# Designing a minibinder for ribosomal protein uS7

The target is small ribosomal subunit protein uS7 from Endomicrobium trichonymphae.

Target sequence: MPRKALKPKEKRGLPEPDSKFGSVQIARFISKLNFEGKKSIAESIMYGSFDIIKERTGEDPVSVFNRALENIRPLLEVRPRRVGGATYQVPMEVPVIRSTTLAINWLIGIARSKTGKPMREKLAQEIIDASKKEGAAVKKREDTHKMAEANKAFAHYRW

Starting binder: ESLMEELKRNGKLILSYLEEGKSADEVLAFLKEKGHSDLFLEFLRNHIENYYKGEKAPFEKIAQQ

The predicted pose of the binder on its target:
Amino acid sequence: MPRKALKPKEKRGLPEPDSKFGSVQIARFISKLNFEGKKSIAESIMYGSFDIIKERTGEDPVSVFNRALENIRPLLEVRPRRVGGATYQVPMEVPVIRSTTLAINWLIGIARSKTGKPMREKLAQEIIDASKKEGAAVKKREDTHKMAEANKAFAHYRW
Amino acid sequence: ESLMEELKRNGKLILSYLEEGKSADEVLAFLKEKGHSDLFLEFLRNHIENYYKGEKAPFEKIAQQ
Repeated sequence: MPRKALKPKEKRGLPEPDSKFGSVQIARFISKLNFEGKKSIAESIMYGSFDIIKERTGEDPVSVFNRALENIRPLLEVRPRRVGGATYQVPMEVPVIRSTTLAINWLIGIARSKTGKPMREKLAQEIIDASKKEGAAVKKREDTHKMAEANKAFAHYRW
Repeated sequence: ESLMEELKRNGKLILSYLEEGKSADEVLAFLKEKGHSDLFLEFLRNHIENYYKGEKAPFEKIAQQ
């Protein structure tokens, strides 16, 4: 087995499937959840959140998680571009890999920003809310799209 | 209401504050007190920053509609 002295660079955007569910999407999430290289802690948080999802919804937590990500992934965003002396927010279509990365990062960031509960519980509830098209991560998608629409006049600065 | 419609509706007031030399933070704080959303404030901040960098005409045109 080749030894990875460091976590492998993404294999052209596809990590190894997660050990519990065989899912590349879950593996991507665990990788982004991983703080300071402590993968076992990230796995414990993720799989613990799935137990809470199952308990609270009665549904397959993998199904709920995948639905949550689909509901969070943006189609459009603004990206800054300097033109002359000004910076414009230019609407851009979001590639699939990036849209998934954004959804994962928003979900994790929102869960981390809450206090007073274990991370596994905060994450579980955010995933549940997003699966129902509710919660702060879905609101972030909606706001991201509103910002892109508001800046449609700058679409000619796309790159 | 779209963010651009919200900007047009408040444009003369916002422009008057900018012409008085109020900072971006001051203008945004006043609008927050008036109930404008954080999303609108984020949208407006970019326009105010461009205004102070000397790119005034696009903002002035919008604000005077």

Every structure and outcome here is a computed prediction; no binding was measured.

## The helical contact around target Met147

Step 1 applies Leu39Tyr/Phe43Ile/Lys53Glu to the starting binder, our initial reference. In binder helix 3, Leu39 rests against target Asp143, Lys146 and Met147, Phe43 covers target Met147 and Ala150, and Lys53 grazes target Gly85 and Thr87. The variant ranks far worse. No reliable complex emerges, perhaps because two neighboring hydrophobic contacts are reshaped at once.

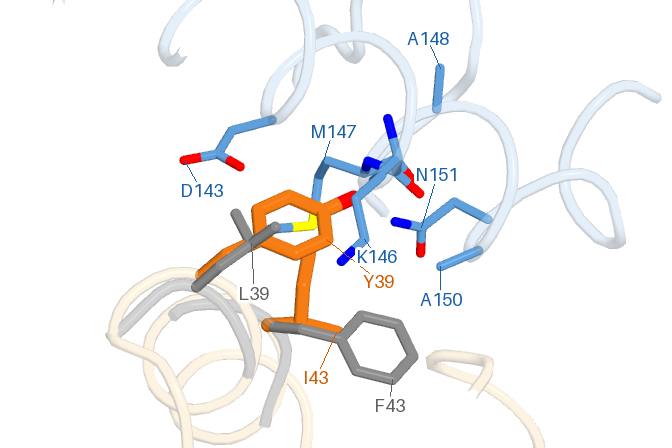
Leu39Tyr/Phe43Ile overlaid on the reference pose near target Asp143, Met147 and Ala150, with old side chains gray, new ones orange and target residues blue. Each close-up shows one of several predicted models, with close polar atoms joined by dashes; the text goes by what most predictions agree on, which may be fewer bonds.

Step 2, Met4Ala/Lys53Ser, shortens two marginal contacts: Met4, in binder helix 1, only brushes target Ala150. Predicted affinity is essentially unchanged, and the reference stays. Ser53 has no lasting contact, and binder Asn46 loses a hydrogen bond to target Thr87. New contacts with target Asn151 and Phe154 may compensate.

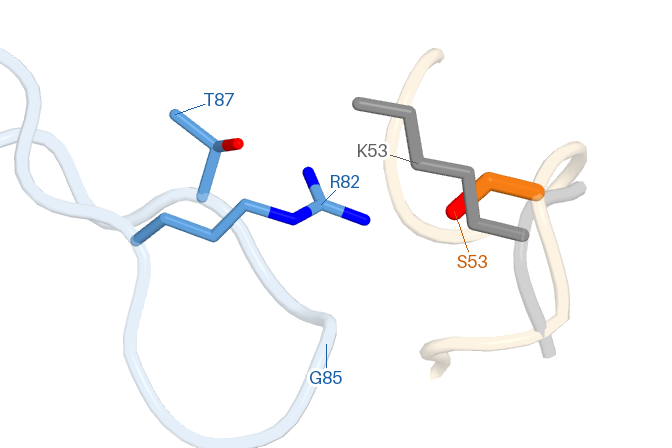
Lys53Ser beside target Arg82, Gly85 and Thr87.

Step 3 is Leu3Phe/Glu42Gln/Phe43Gln. All three original residues touch target Met147, and binder Leu3 and Phe43 also meet target Ala150. The design scores far below the reference. Its placement is uncertain; polar glutamine is plausibly a poor substitute for a ring covering nonpolar surface.

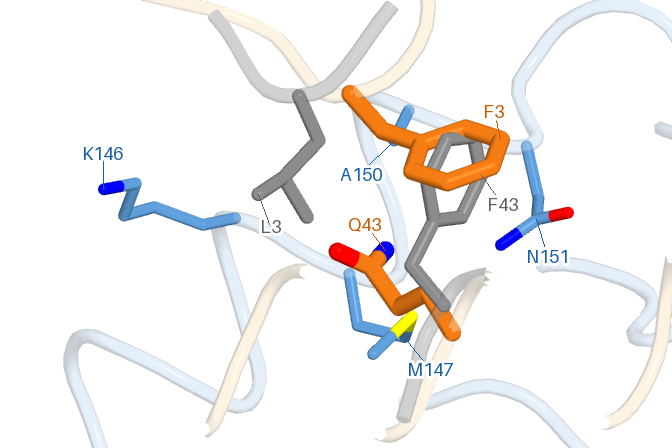
Leu3Phe/Phe43Gln overlaid on the reference pose by target Met147 and Ala150.

## The target strand and neighboring helix

Step 4 makes Asn50Gln/Lys53Thr. Binder Asn50 lies against target Ala86 and hydrogen-bonds to the backbone of target Thr87, which Lys53 skims. Predicted affinity falls sharply, with no dependable pose. Glutamine's extra carbon may put the amide out of register with that backbone.

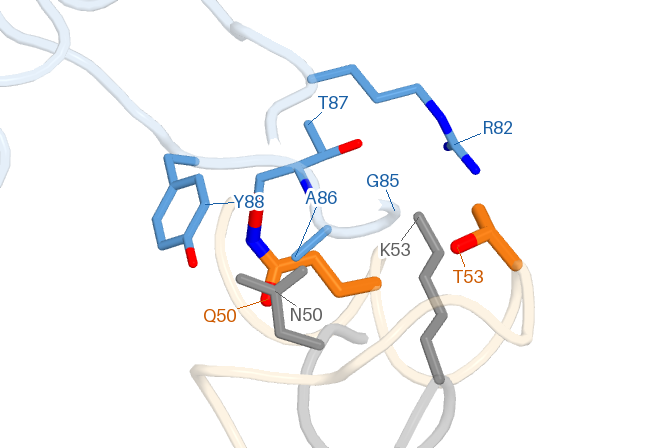
Asn50Gln/Lys53Thr near target Gly85, Ala86 and Thr87.

In step 5, Leu3Glu/Glu42Ile swaps the polarity of two residues flanking target Met147. The variant badly underperforms in silico. The model cannot place it confidently, possibly because burying a carboxylate at binder position 3 is costly.

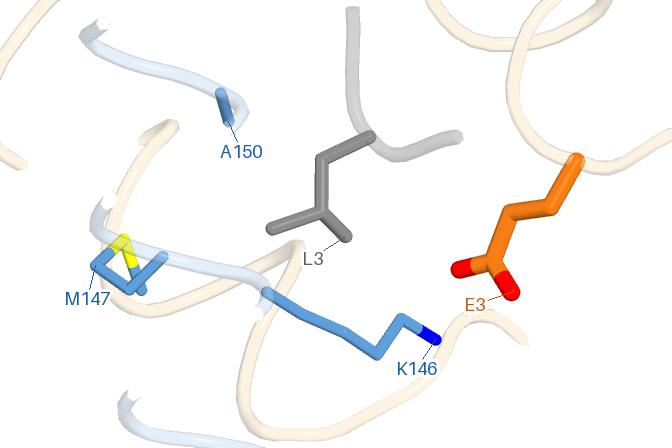
Leu3Glu overlaid on the reference pose near target Lys146, Met147 and Ala150.

Step 6, Leu39Met/Glu42Val/Asn50Asp, alters two contacts with target Met147 and the bond to target Thr87. It ranks much worse, without a credible pose. Aspartate lacks asparagine's hydrogen-bond donor, which could matter, although any of the three mutations may be responsible.

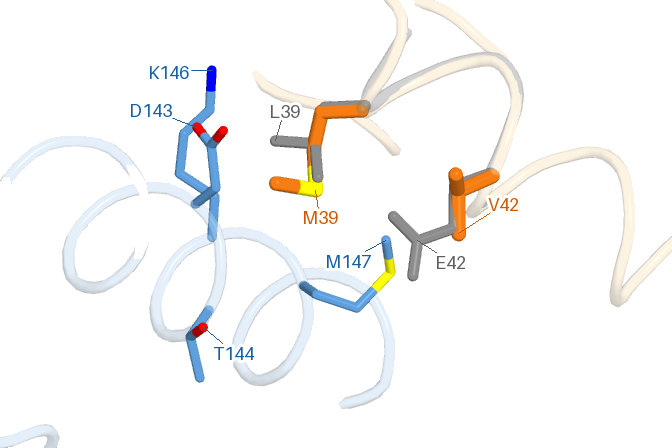
Leu39Met/Glu42Val overlaid on the reference pose by target Asp143, Lys146 and Met147.

Step 7 introduces Glu42Gln/Glu55His/Ala57Lys. Binder Glu42 touches target Met147, Glu55 in a binder loop touches target Ala86, and Ala57 in helix 4 has no steady partner. The design is predicted to bind more tightly and becomes the reference. Gln42 keeps its contact, His55 spans target Gly85 and Ala86, and Lys57 remains unengaged, while binder His47 leaves target Phe154. Broader loop contact or the more positive charge may help; the mutations cannot be separated.

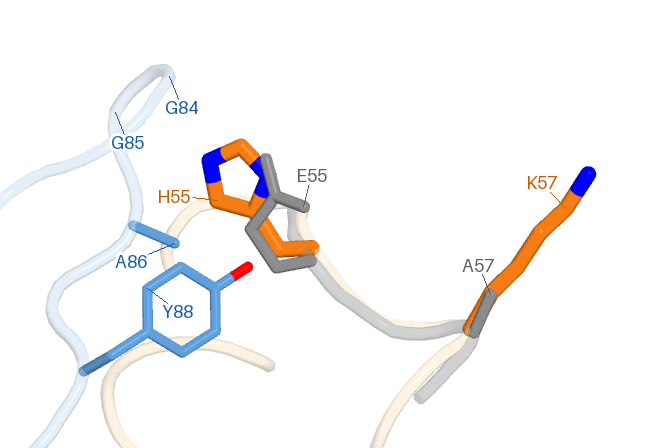
Glu55His/Ala57Lys near target Gly84, Gly85, Ala86 and Tyr88.

Step 8, Leu39Arg/Asn46Leu, replaces the leucine beside target Lys146 and Met147, and an asparagine that bonds to the target Thr87 backbone and touches target Gln89. It scores far below the new reference. No firm pose results. Leucine's side chain cannot hydrogen-bond, and arginine may be repelled by target Lys146.

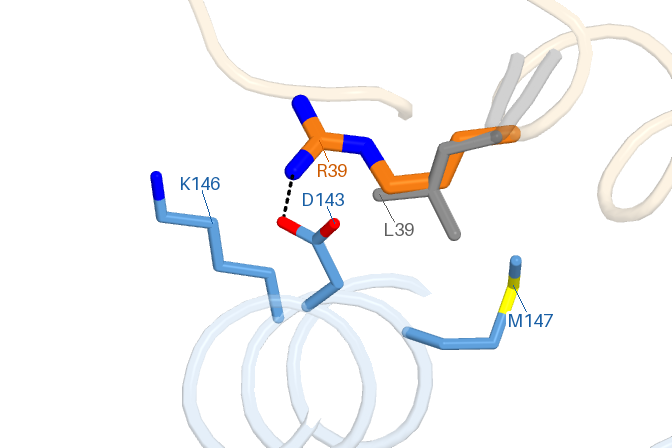
Leu39Arg beside target Asp143, Lys146 and Met147.

## Side-chain shape around target Met147 and Ala150

Step 9 is Glu1Leu/Leu3Phe. Binder Glu1 grazes target Lys146, while Leu3 now touches target Lys146, Met147 and Ala150. Predicted affinity drops steeply. Leu1 makes no lasting contact and Phe3 loses target Met147, although binder His47 regains target Phe154. The flat ring probably fits less well than branched leucine.

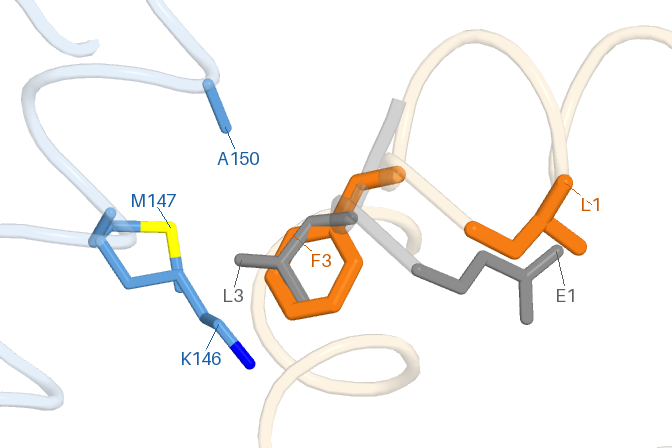
Glu1Leu/Leu3Phe near target Lys146, Met147 and Ala150.

Step 10, Leu3Met/Phe43Trp, changes both binder residues that cover target Met147 and Ala150. The variant is predicted to bind far more weakly. Trp43 keeps both contacts and adds a hydrogen bond to the target Ala150 backbone, but Met3 retains only Ala150. Lost packing may outweigh the new bond.

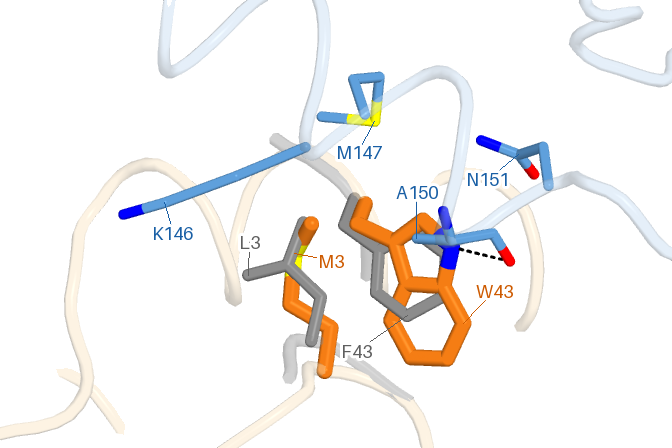
Leu3Met/Phe43Trp by target Lys146, Met147, Ala150 and Asn151.

## Along the target helix and strand

Step 11 combines Met4Trp/Asn50Ala/Lys53Glu, changing two glancing contacts and the amide bonded to target Thr87. It ranks far worse, and its docking is unresolved. Alanine cannot supply that side-chain bond, a plausible cause, though the added bulk or reversed charge could contribute.

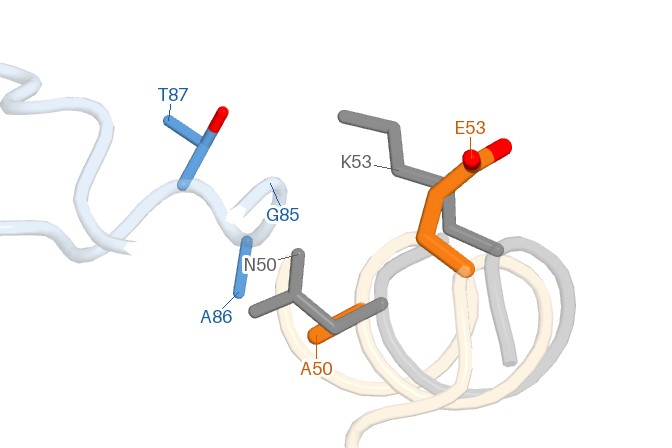
Asn50Ala/Lys53Glu overlaid on the reference pose near target Gly85, Ala86 and Thr87.

Step 12 makes Leu39Asn/Gln42Val, where both old residues touch target Met147. The design underperforms in silico by a wide margin. Val42 keeps the contact. Asn39 bonds to the target Asp143 backbone but gives up target Lys146 and Met147, suggesting that hydrophobic coverage matters more here than a hydrogen bond.

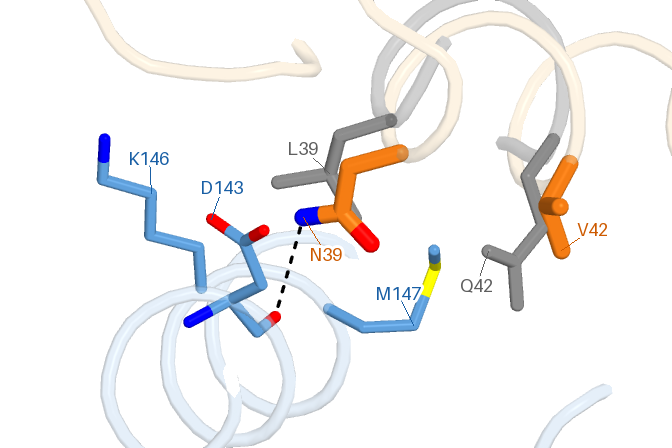
Leu39Asn/Gln42Val beside target Asp143, Lys146 and Met147.

Step 13, Leu3Thr/Phe43Leu, shrinks the pair lying over target Met147 and Ala150. Predicted affinity falls a long way. No trustworthy pose is found, perhaps because the smaller side chains leave this patch underfilled.

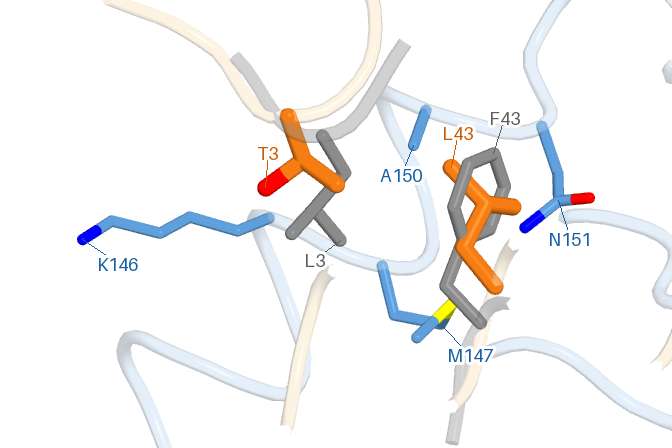
Leu3Thr/Phe43Leu near target Lys146, Met147, Ala150 and Asn151.

## The binder scaffold and the target's C-terminal region

Step 14 is Glu19Arg/Phe30Ala, in binder helices 1 and 2. Neither original residue has a steady target contact. The variant scores far above the reference and replaces it. The new residues also stay off the target, but binder Met4 now meets target Ala153, Phe154 and Tyr157, while binder Asn50 slips off target Ala86. Removing a bulky ring or reversing a charge may let the helices settle differently; direct contacts at the mutated sites explain nothing.

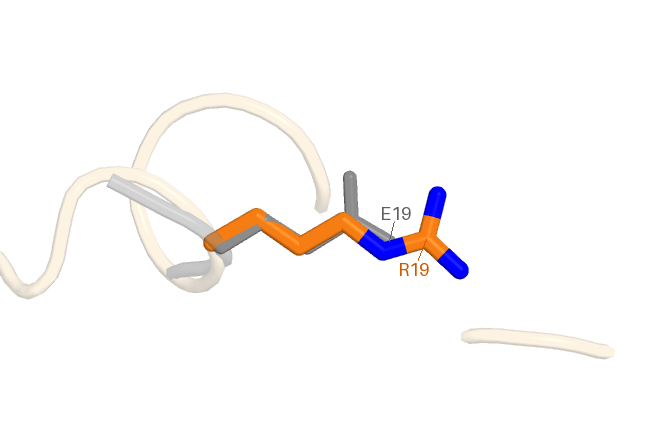
Glu19Arg, with the old binder overlaid on the new pose and no target residue close enough to draw.

Step 15 tries Leu39Val/Phe43Ile. Binder Leu39 retains its original partners, and Phe43 now spans target Met147, Ala150, Asn151 and Phe154. The result ranks much worse, with no convincing complex. These smaller, beta-branched residues probably cover less surface, and both favor helices less.

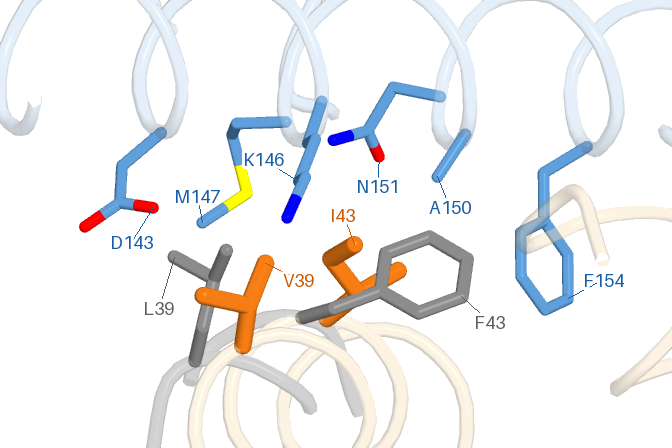
Leu39Val/Phe43Ile near target Asp143, Met147, Ala150 and Phe154.

Step 16 introduces Gln42Phe/His47Lys/Ile62Tyr. Binder Gln42 touches target Met147, His47 bonds to target Asn151 and rests on target Phe154, and Ile62 meets target Phe154 and Tyr157. The design is predicted to bind much more weakly. Its pose is unreliable; losing the histidine contacts or crowding the interface with rings could be the cause.

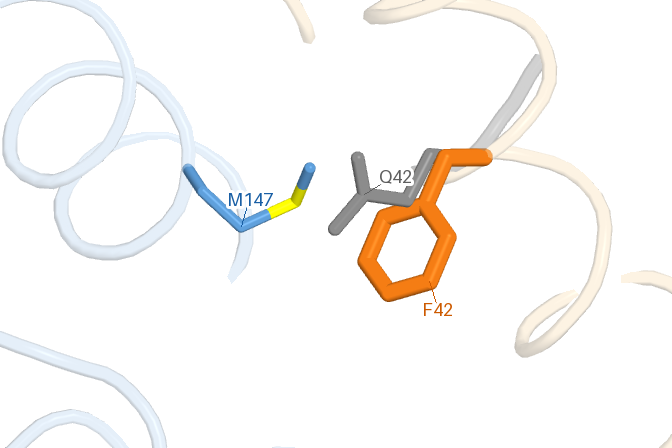
Gln42Phe overlaid on the reference pose beside target Met147.

Step 17, Leu39Lys/Gln42Leu, again changes two neighbors of target Met147. It scores well below the reference, another large loss without a settled pose. As with arginine, a positive charge at binder position 39 may be unwelcome beside target Lys146.

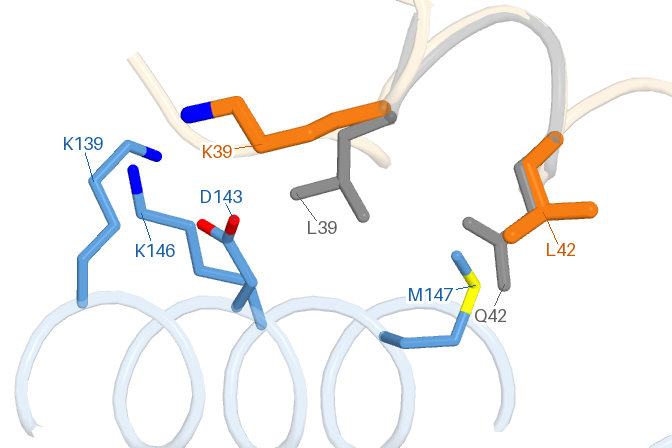
Leu39Lys/Gln42Leu overlaid on the reference pose near target Lys139, Asp143, Lys146 and Met147.

Step 18 is Met4Val/Phe43Trp/His55Trp. Binder Met4 reaches target Ala153, Phe154 and Tyr157, Phe43 stretches from target Met147 to Phe154, and His55 touches target Ala86. Predicted affinity falls heavily. Trp43 bonds to target Asn151 and Trp55 adds target Gly85, but Val4 reaches only target Ala150 and Trp43 loses Phe154. Binder Leu3, Leu7 and Lys8 also shed contacts, suggesting that helix 1 is displaced.

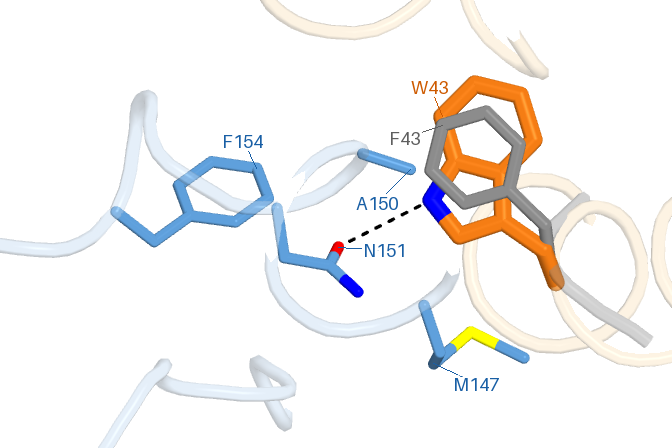
Phe43Trp among target Met147, Ala150, Asn151 and Phe154.

## The whole interface

The best design comes from step 14. It carries Glu19Arg/Phe30Ala/Glu42Gln/Glu55His/Ala57Lys, ranks far above the start and has a confidently predicted interface.

Final binder: ESLMEELKRNGKLILSYLREGKSADEVLAALKEKGHSDLFLQFLRNHIENYYKGHKKPFEKIAQQ

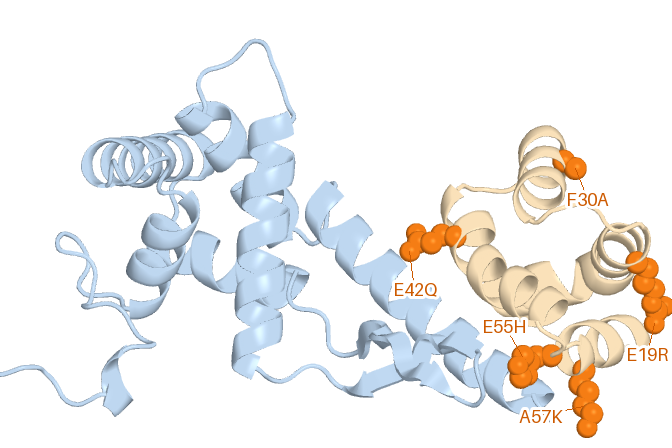
The final complex, with the target pale blue, the binder pale orange and the mutated side chains as orange spheres.

The predictions favor closely fitted hydrophobic cover for target Met147 and Ala150, supplied by binder Leu3, Leu39 and Phe43, with polar Gln42 alongside. Every variant changing those three ranks far worse, though always with other mutations present.

At the target strand, they favor short amides, binder Asn46 and Asn50, bonded to the Thr87 backbone, with binder His55 against Ala86. Target Phe154 and Tyr157 are covered by nonpolar binder residues, chiefly Met4, Leu7, Pro58 and Ile62. Polar contacts complete the site: binder His47 bonds to target Asn151, binder Lys8 and Gln65 to target Tyr157, and binder Lys57 and Lys61 to the target Trp159 backbone.

The predictions argue against charging or resizing the central hydrophobic residues, trading their packing for a hydrogen bond, or replacing Asn50. They favor keeping that core while varying the rim and scaffold, including Arg19 with Ala30, away from the target.